A tyrosine on one of the target's helices marked this site, offering both a ring to pack against and a hydroxyl to hydrogen-bond with. The target was the quinol monooxygenase YgiN from Chitinophaga skermanii, and the binder was a nanobody. Every structure and every effect on binding here came from computational prediction, and none was measured.

The target sequence: MKRIPSLFAILPLCLAACTAKPTKDAPPPQKVRLAKIIVDSTQLDAYKSFLQEEIEASINKEPGVITLYAVFEKEQPTHLTILEIYATEADYQAHVKTPHFLKYKNGTQNMVQHLELVEVDPLVPGLIKK

The starting nanobody: QVQLVETGGGLVQAGGSLRLSCATSGFTFSNYEMGWYRQAPGKERELVASIFNEADTNYADSVKGRFTISRDNAKNTISLEMNSLKPDDTAVYYCNILASWYKRYPNWGQGTQVTVSS

Backbone model:
Amino acid sequence: MKRIPSLFAILPLCLAACTAKPTKDAPPPQKVRLAKIIVDSTQLDAYKSFLQEEIEASINKEPGVITLYAVFEKEQPTHLTILEIYATEADYQAHVKTPHFLKYKNGTQNMVQHLELVEVDPLVPGLIKK
Amino acid sequence: QVQLVETGGGLVQAGGSLRLSCATSGFTFSNYEMGWYRQAPGKERELVASIFNEADTNYADSVKGRFTISRDNAKNTISLEMNSLKPDDTAVYYCNILASWYKRYPNWGQGTQVTVSS
């Protein structure tokens, strides 16, 4: 019949409770990447119009899009880099499903001769603010 | 040098399924959007599906709901799961980098033949 449940089950143990797994005081890291693009020279003006509309809509409508800072090389005007900063991974995932992103993506698909997307780590996180 | 090797084609009856695979080398795979293309006899090559990541995929209207593109960056591969196949899906299937090589330096593999019989 009975006895004895071990009294060891009663001993208070702080060993696992000392881990800080559930406490994360830091916000999730930003998602940062470079888009390196080469554009068909005969379509450059049309491409710039699509990209400008996309950038303006993204900044104005999506709080989680911190920047889409596009720069064109002076010596090679068909060559551009975009510094993309999203507040979170989830904000990036929402961005690529927006109508303004899809309009840009679909409208420029035949204008883009090179697209490289490089995930990068910022040297000073949070330096660029919206 | 970019290399692309397509496999997984074959003969299948209408309504059947196939899974295509593309092994890649010679570039930093994870940095590029990838696509599956197909070319039927006498037709131009057309984009069927593209992927950068799970959140960023696109499909031609003719294959939406039937085809699924995926990628494995650890293995440098992309795949195309093809379901509910139709005779109109008969073509040679190719993979490639979506943008730069298609227009400027077309570097295509030999492709893999998919034949769908009625």

Residues were numbered sequentially along each chain, with no antibody scheme. That tyrosine was the target's Tyr92, and the site also took in a strand running from Gln113 to Glu119.

At the start, the binder's Asn31 in CDR1 hydrogen-bonded to the target's Glu116 and paired backbone to backbone with Leu117, while Tyr32 lay against the same strand. The binder's Glu33 and Asp56 formed salt bridges with the target's Lys105, and its Asn53 hydrogen-bonded to Tyr92. Each candidate was made from the best design so far, the parent, and compared with it.

## Candidate 1: positions 56 and 102

Edited to carry glutamate in place of Asp56 and arginine in place of Tyr102, the binder was predicted to bind more strongly. In CDR2, Asp56 had paired with the target's Lys105. Glutamate, one carbon longer, instead formed a salt bridge with Arg33, hydrogen-bonded to Tyr92 and packed against Tyr92 and Val96.

In CDR3, Tyr102 had made no lasting contact, and arginine only grazed the target's Asp40, while the binder's Arg104 settled against Gln113. The contacts pointed to glutamate's reach as the likelier cause, though the edits were not separated. Both were carried forward.

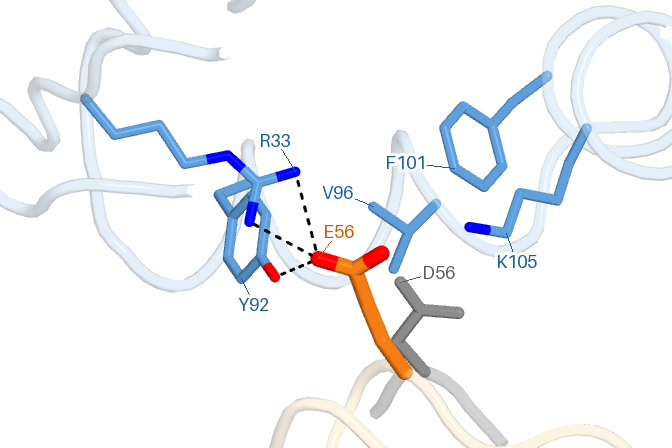
Glutamate in place of Asp56 near the target's Arg33, Tyr92, Val96 and Lys105, with the old side chain gray, the new one orange and target residues blue. Each close-up shows one of several predicted models, with close polar atoms joined by dashes; the description keeps to bonds found in a majority of the models.

## Candidate 2: positions 56 and 104

With glutamine in place of Glu56 and aspartate in place of Arg104, the binder was expected to bind far less avidly. The model found no reliable pose, so there were no new contacts to read. Glutamine kept the length of Glu56 but lacked the charge that had paired with the target's Arg33. Aspartate shortened the side chain that had rested on Gln113 and reversed its charge. Either could have been responsible, and the parent stayed.

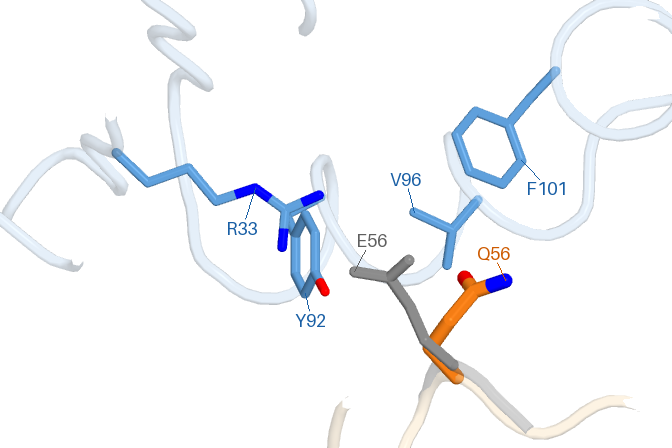
Glutamine in place of Glu56, laid onto the parent's pose, near the target's Arg33, Tyr92 and Val96.

## Candidate 3: positions 52 and 102

Incorporating tyrosine in place of Phe52 and isoleucine in place of Arg102 boosted predicted affinity. Phe52, in CDR2, had rested on the target's Leu117. Tyrosine preserved that packing, and its hydroxyl added a hydrogen bond to Glu119. It seemed well suited to a spot where a hydrophobic side chain sat near an acidic one.

Ile102 found no steady partner, and the binder's Arg104 left Gln113. The new hydrogen bond was thus the plausible source of the gain, although it was not tested alone. Both edits entered the parent.

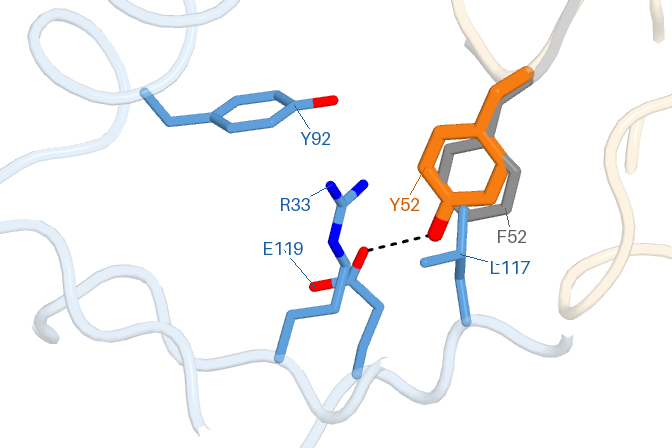
Tyrosine in place of Phe52, with the target's Leu117 and Glu119.

## Candidate 4: positions 55 and 58

Given valine in place of Ala55 and lysine in place of Asn58, the model expected greatly diminished binding. Both positions lay in CDR2, where Ala55 had packed on the target's Gln93 and Asn58 had only brushed Asn106. No convincing complex emerged, so this candidate could not tell added bulk at 55 from added charge at 58. Neither edit was kept.

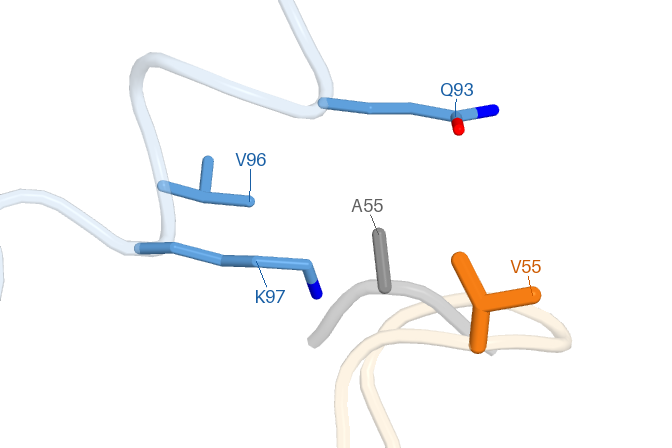
Valine in place of Ala55, laid onto the parent's pose, beside the target's Gln93, Val96 and Lys97.

## Candidate 5: positions 55, 100 and 101

The variant with glycine in place of Ala55, asparagine in place of Ser100 and glycine in place of Trp101 was predicted to bind far less avidly than the parent. It could not be placed with confidence. Ala55 had touched the target's Gln93, Ser100 had packed on Asn110 and hydrogen-bonded to the backbone of Val112, and Trp101 had leaned on Gln113. The glycines removed packing surface and may have loosened both loops, but no single edit could be blamed. The parent stood.

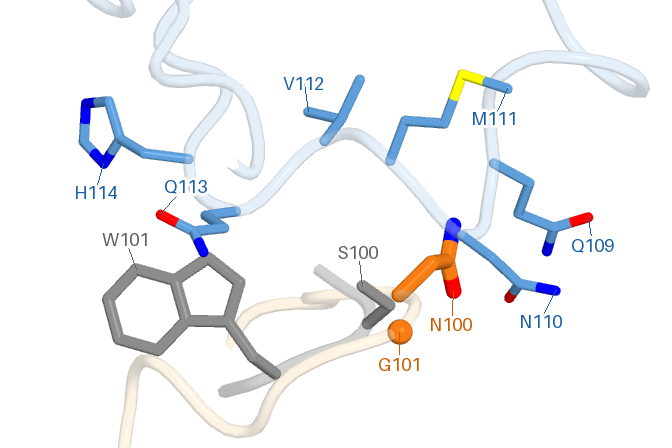
Asparagine in place of Ser100 and glycine in place of Trp101, with the target's Asn110, Val112 and Gln113.

## Candidate 6: position 99

Once edited to proline in place of Ala99, the binder was predicted to hold the target more strongly. In the parent, this CDR3 alanine had barely reached the target's Val112 and Gln113. Proline packed against both, and against His114. Its ring supplied compact nonpolar surface and, by restricting the backbone, may also have held the loop in a useful shape. This edit stood alone, so it earned the credit, and it was carried forward.

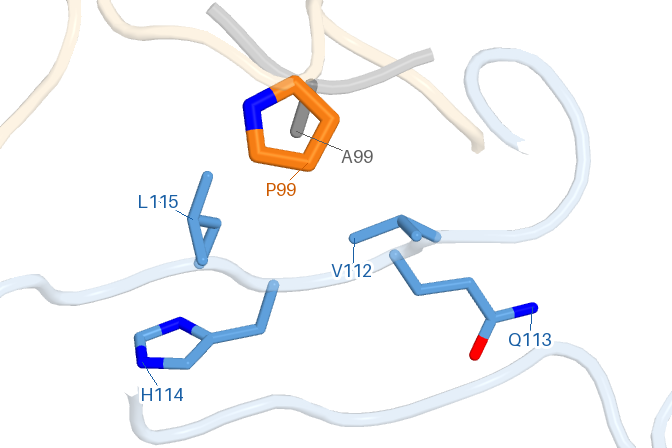
Proline in place of Ala99, with the target's Val112, Gln113, His114 and Leu115.

## Candidate 7: positions 55, 58 and 105

With valine in place of Ala55, lysine in place of Asn58 and glycine in place of Tyr105, the model predicted far less avid binding. Again it offered no trustworthy pose. The binder's Tyr105, in CDR3, had had no regular contact to lose, so suspicion fell on the CDR2 pair, which replaced the residues near the target's Gln93 and Asn106. The parent was retained.

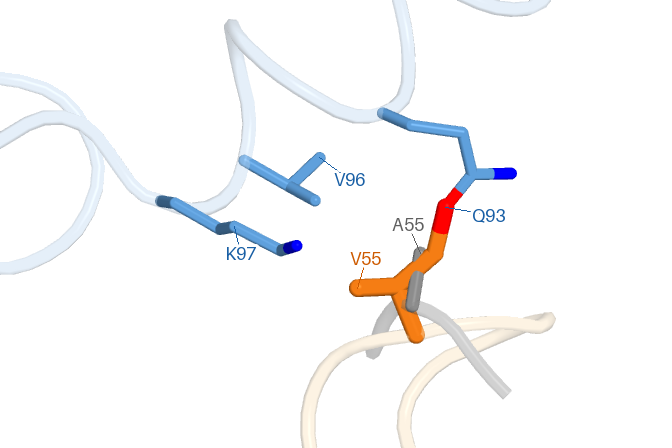
Valine in place of Ala55, near the target's Gln93, Val96 and Lys97.

## Candidate 8: positions 55 and 58

Incorporating just valine in place of Ala55 and lysine in place of Asn58 sharply reduced predicted affinity. Where the parent had met the target's Gln93 and skimmed Asn106, this candidate had no dependable pose. The pair was therefore enough to do the damage without Gly105, even with Pro99 present. Both edits were dropped.

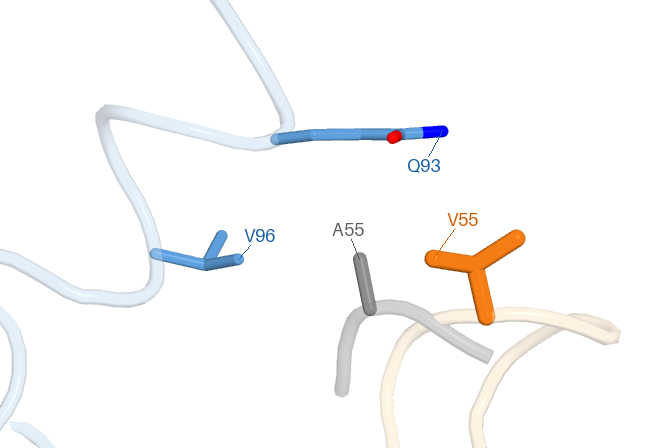
Valine in place of Ala55, beside the target's Gln93 and Val96.

## Candidate 9: positions 55 and 102

Given valine in place of Ala55 and arginine in place of Ile102, the model expected essentially unaltered binding. Valine spread alanine's contact with the target's Gln93 onto Tyr92 and Val96, while arginine gave up isoleucine's faint touch on Val112. The broader packing brought no net gain, and the parent stayed.

Valine evidently could fit, which implicated Lys58 in the earlier losses. Its positive charge may have been unwelcome near the target's Lys105, though it was never tried without valine.

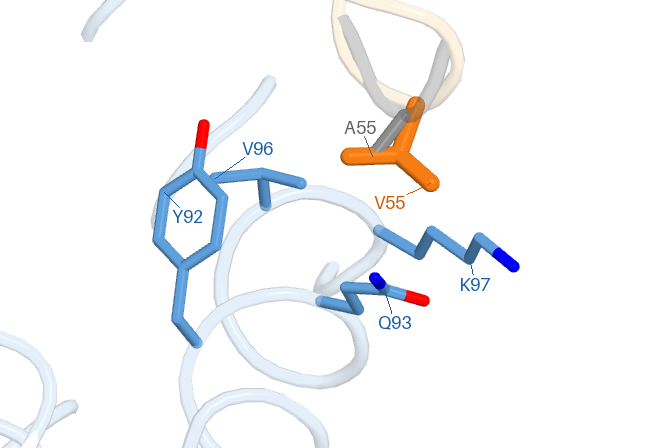
Valine in place of Ala55, with the target's Tyr92, Gln93 and Val96.

## Candidate 10: positions 55, 100 and 102

The variant with valine in place of Ala55, asparagine in place of Ser100 and arginine in place of Ile102 was predicted to bind more avidly than the parent. Valine again covered the target's Tyr92, Gln93 and Val96, and Arg102 lightly touched Asp40 and Gln113.

Only Asn100 distinguished this candidate from the previous one, so it made the difference in this background. Yet neither it nor the parent's serine held a steady contact. The neighbouring Trp101 gained packing on the target's Asp40, suggesting an indirect effect on the loop's shape. All three edits were carried forward.

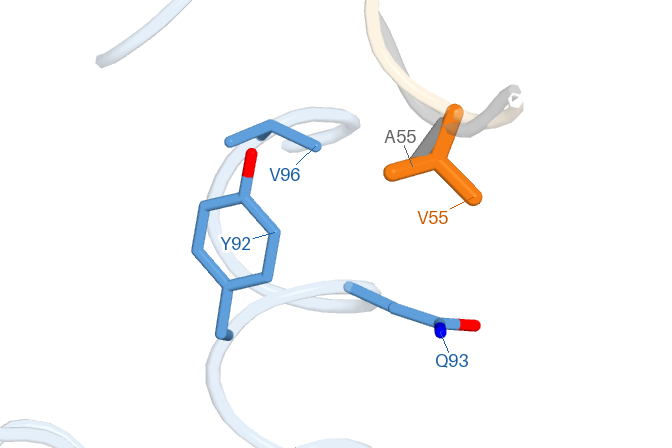
Valine in place of Ala55, among the target's Tyr92, Gln93 and Val96.

## Candidate 11: positions 31 and 101

Edited to valine in place of Asn31 and serine in place of Trp101, the binder was predicted to bind far less strongly. No credible pose remained. Valine could not reproduce the side-chain hydrogen bonding of Asn31, the partner of the target's Glu116. Serine was much too small to replace Trp101, which had covered Asp40, Asn110 and Met111 and hydrogen-bonded to the backbone of Val112. Either loss might have sufficed, and the parent was kept.

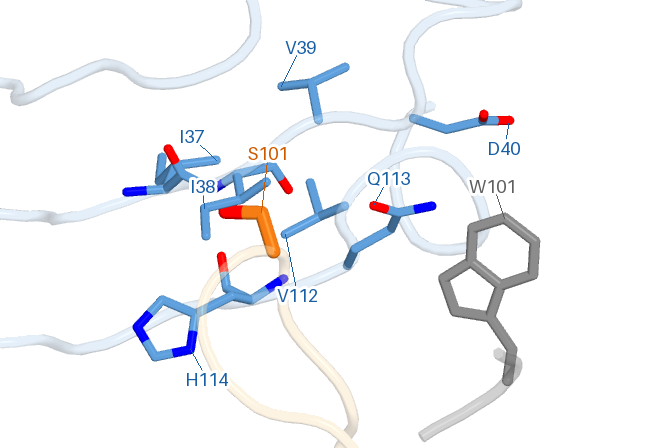
Serine in place of Trp101, laid onto the parent's pose, near the target's Asp40, Val112 and Gln113.

## Candidate 12: positions 55, 56 and 105

With alanine in place of Val55, aspartate in place of Glu56 and glycine in place of Tyr105, the binder was expected to bind less avidly. Alanine kept the target's Gln93 and gained a backbone hydrogen bond to Lys97, but let go of Tyr92 and Val96. Aspartate still touched Val96, but returned to Lys105, abandoning Arg33 and Tyr92.

In CDR3, glycine lost tyrosine's slight contact with the target's His114, and Arg104 lost its hydrogen bond and packing there. The result fitted a preference for longer reach toward Tyr92, without proving it. The parent remained.

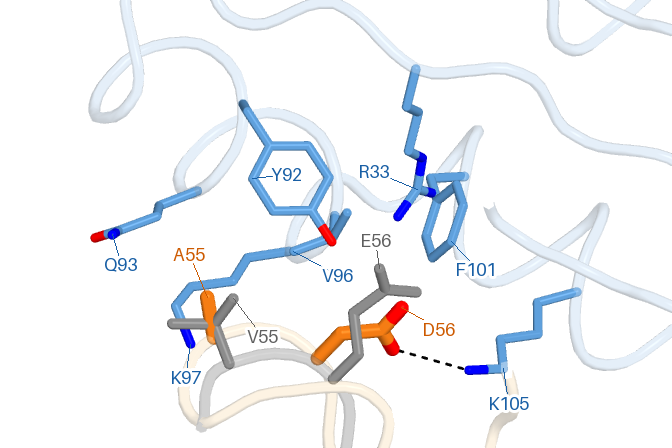
Alanine in place of Val55 and aspartate in place of Glu56, with the target's Arg33, Tyr92, Val96 and Lys105.

## Candidate 13: position 99

Incorporating valine in place of Pro99 greatly reduced predicted affinity. Proline had by now packed along the target from Val112 to Leu115, whereas valine met only Gln113 and His114. The binder's Trp101 also lost its packing on Asp40 and Met111 and its hydrogen bond to Val112. Since proline had outdone both a smaller residue and a similarly sized one, its backbone constraint probably mattered, helping to position the tryptophan. Proline stayed.

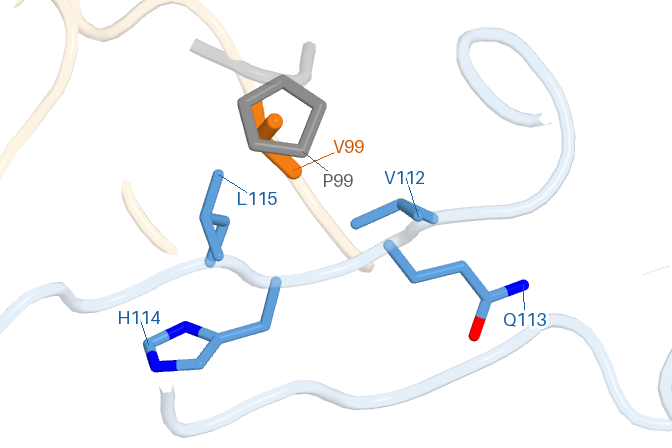
Valine in place of Pro99, with the target's Val112, Gln113, His114 and Leu115.

## Candidate 14: position 53

Given glutamine in place of Asn53, the model expected much diminished binding. This CDR2 asparagine had hydrogen-bonded to the target's Tyr92, but the longer amide merely skimmed Arg33, Tyr92, Leu117 and Glu119.

The binder's Tyr52 traded its bond to Glu119 for one to Arg33, and Val55 slipped off Tyr92 and Val96. New packing by Tyr52 on Leu115 and by Asn31 on Leu117 did not compensate. One extra carbon apparently pushed the loop out of position, and the edit was dropped.

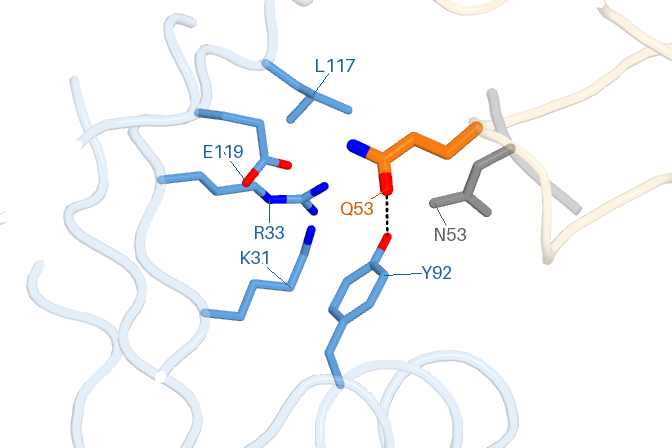
Glutamine in place of Asn53, with the target's Arg33, Tyr92, Leu117 and Glu119.

## Candidate 15: positions 52 and 58

The variant with serine in place of Tyr52 and proline in place of Asn58 was expected to bind far less avidly than the parent. Serine kept a hydroxyl but reached neither the target's Leu117 nor Glu119. Position 58 had no stable contact before or after, although proline may have distorted CDR2.

The binder's Asn53 lost its bond to Tyr92, and Val55 left Tyr92 and Gln93. Extra CDR1 contacts from Glu116 to Val118 did not make up for that. The two edits could not be disentangled, and neither was kept.

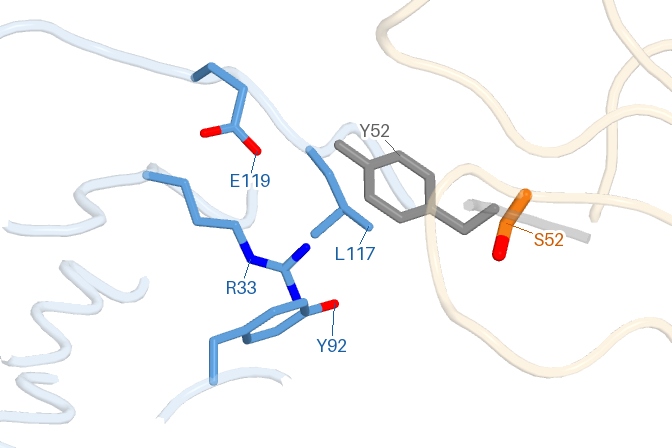
Serine in place of Tyr52, with the target's Tyr92, Leu117 and Glu119.

## The resulting design

The best design was candidate 10, which carried Tyr52, Val55, Glu56, Pro99, Asn100 and Arg102. It had a confidently modelled interface and was predicted to bind far better than the starting nanobody.

Its sequence: QVQLVETGGGLVQAGGSLRLSCATSGFTFSNYEMGWYRQAPGKERELVASIYNEVETNYADSVKGRFTISRDNAKNTISLEMNSLKPDDTAVYYCNILPNWRKRYPNWGQGTQVTVSS

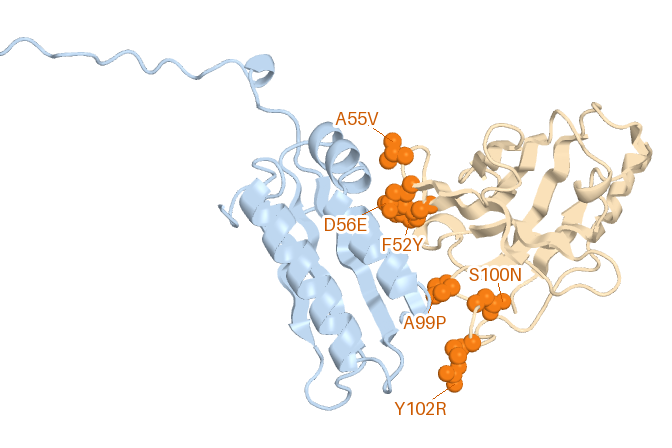
The whole final complex, with the target pale blue, the binder pale orange and the side chains that differ from the start as orange spheres.

Around the target's Tyr92, the predictions favored a short amide at binder position 53, a long acidic side chain at 56 that also reached Arg33, and valine at 55, although its own benefit was unproven. Along the strand, they favored tyrosine at 52 for Leu117 and Glu119, proline at 99 for Val112 through Leu115, and tryptophan at 101 against Asp40, Asn110 and Met111, perhaps helped by asparagine at 100.

The favored designs also retained the binder's Asn31 and Tyr32 beside Glu116, Glu33 opposite Lys105, and Arg104, which finished against His114. Position 102 showed no clear preference.

The clearest things to avoid were lengthening Asn53 and replacing Pro99 with valine. On evidence from combined edits, the predictions also argued against lysine at 58, shortening or neutralizing Glu56, making 104 acidic, and putting small residues where the aromatic rings at 52 and 101 had lain against the target.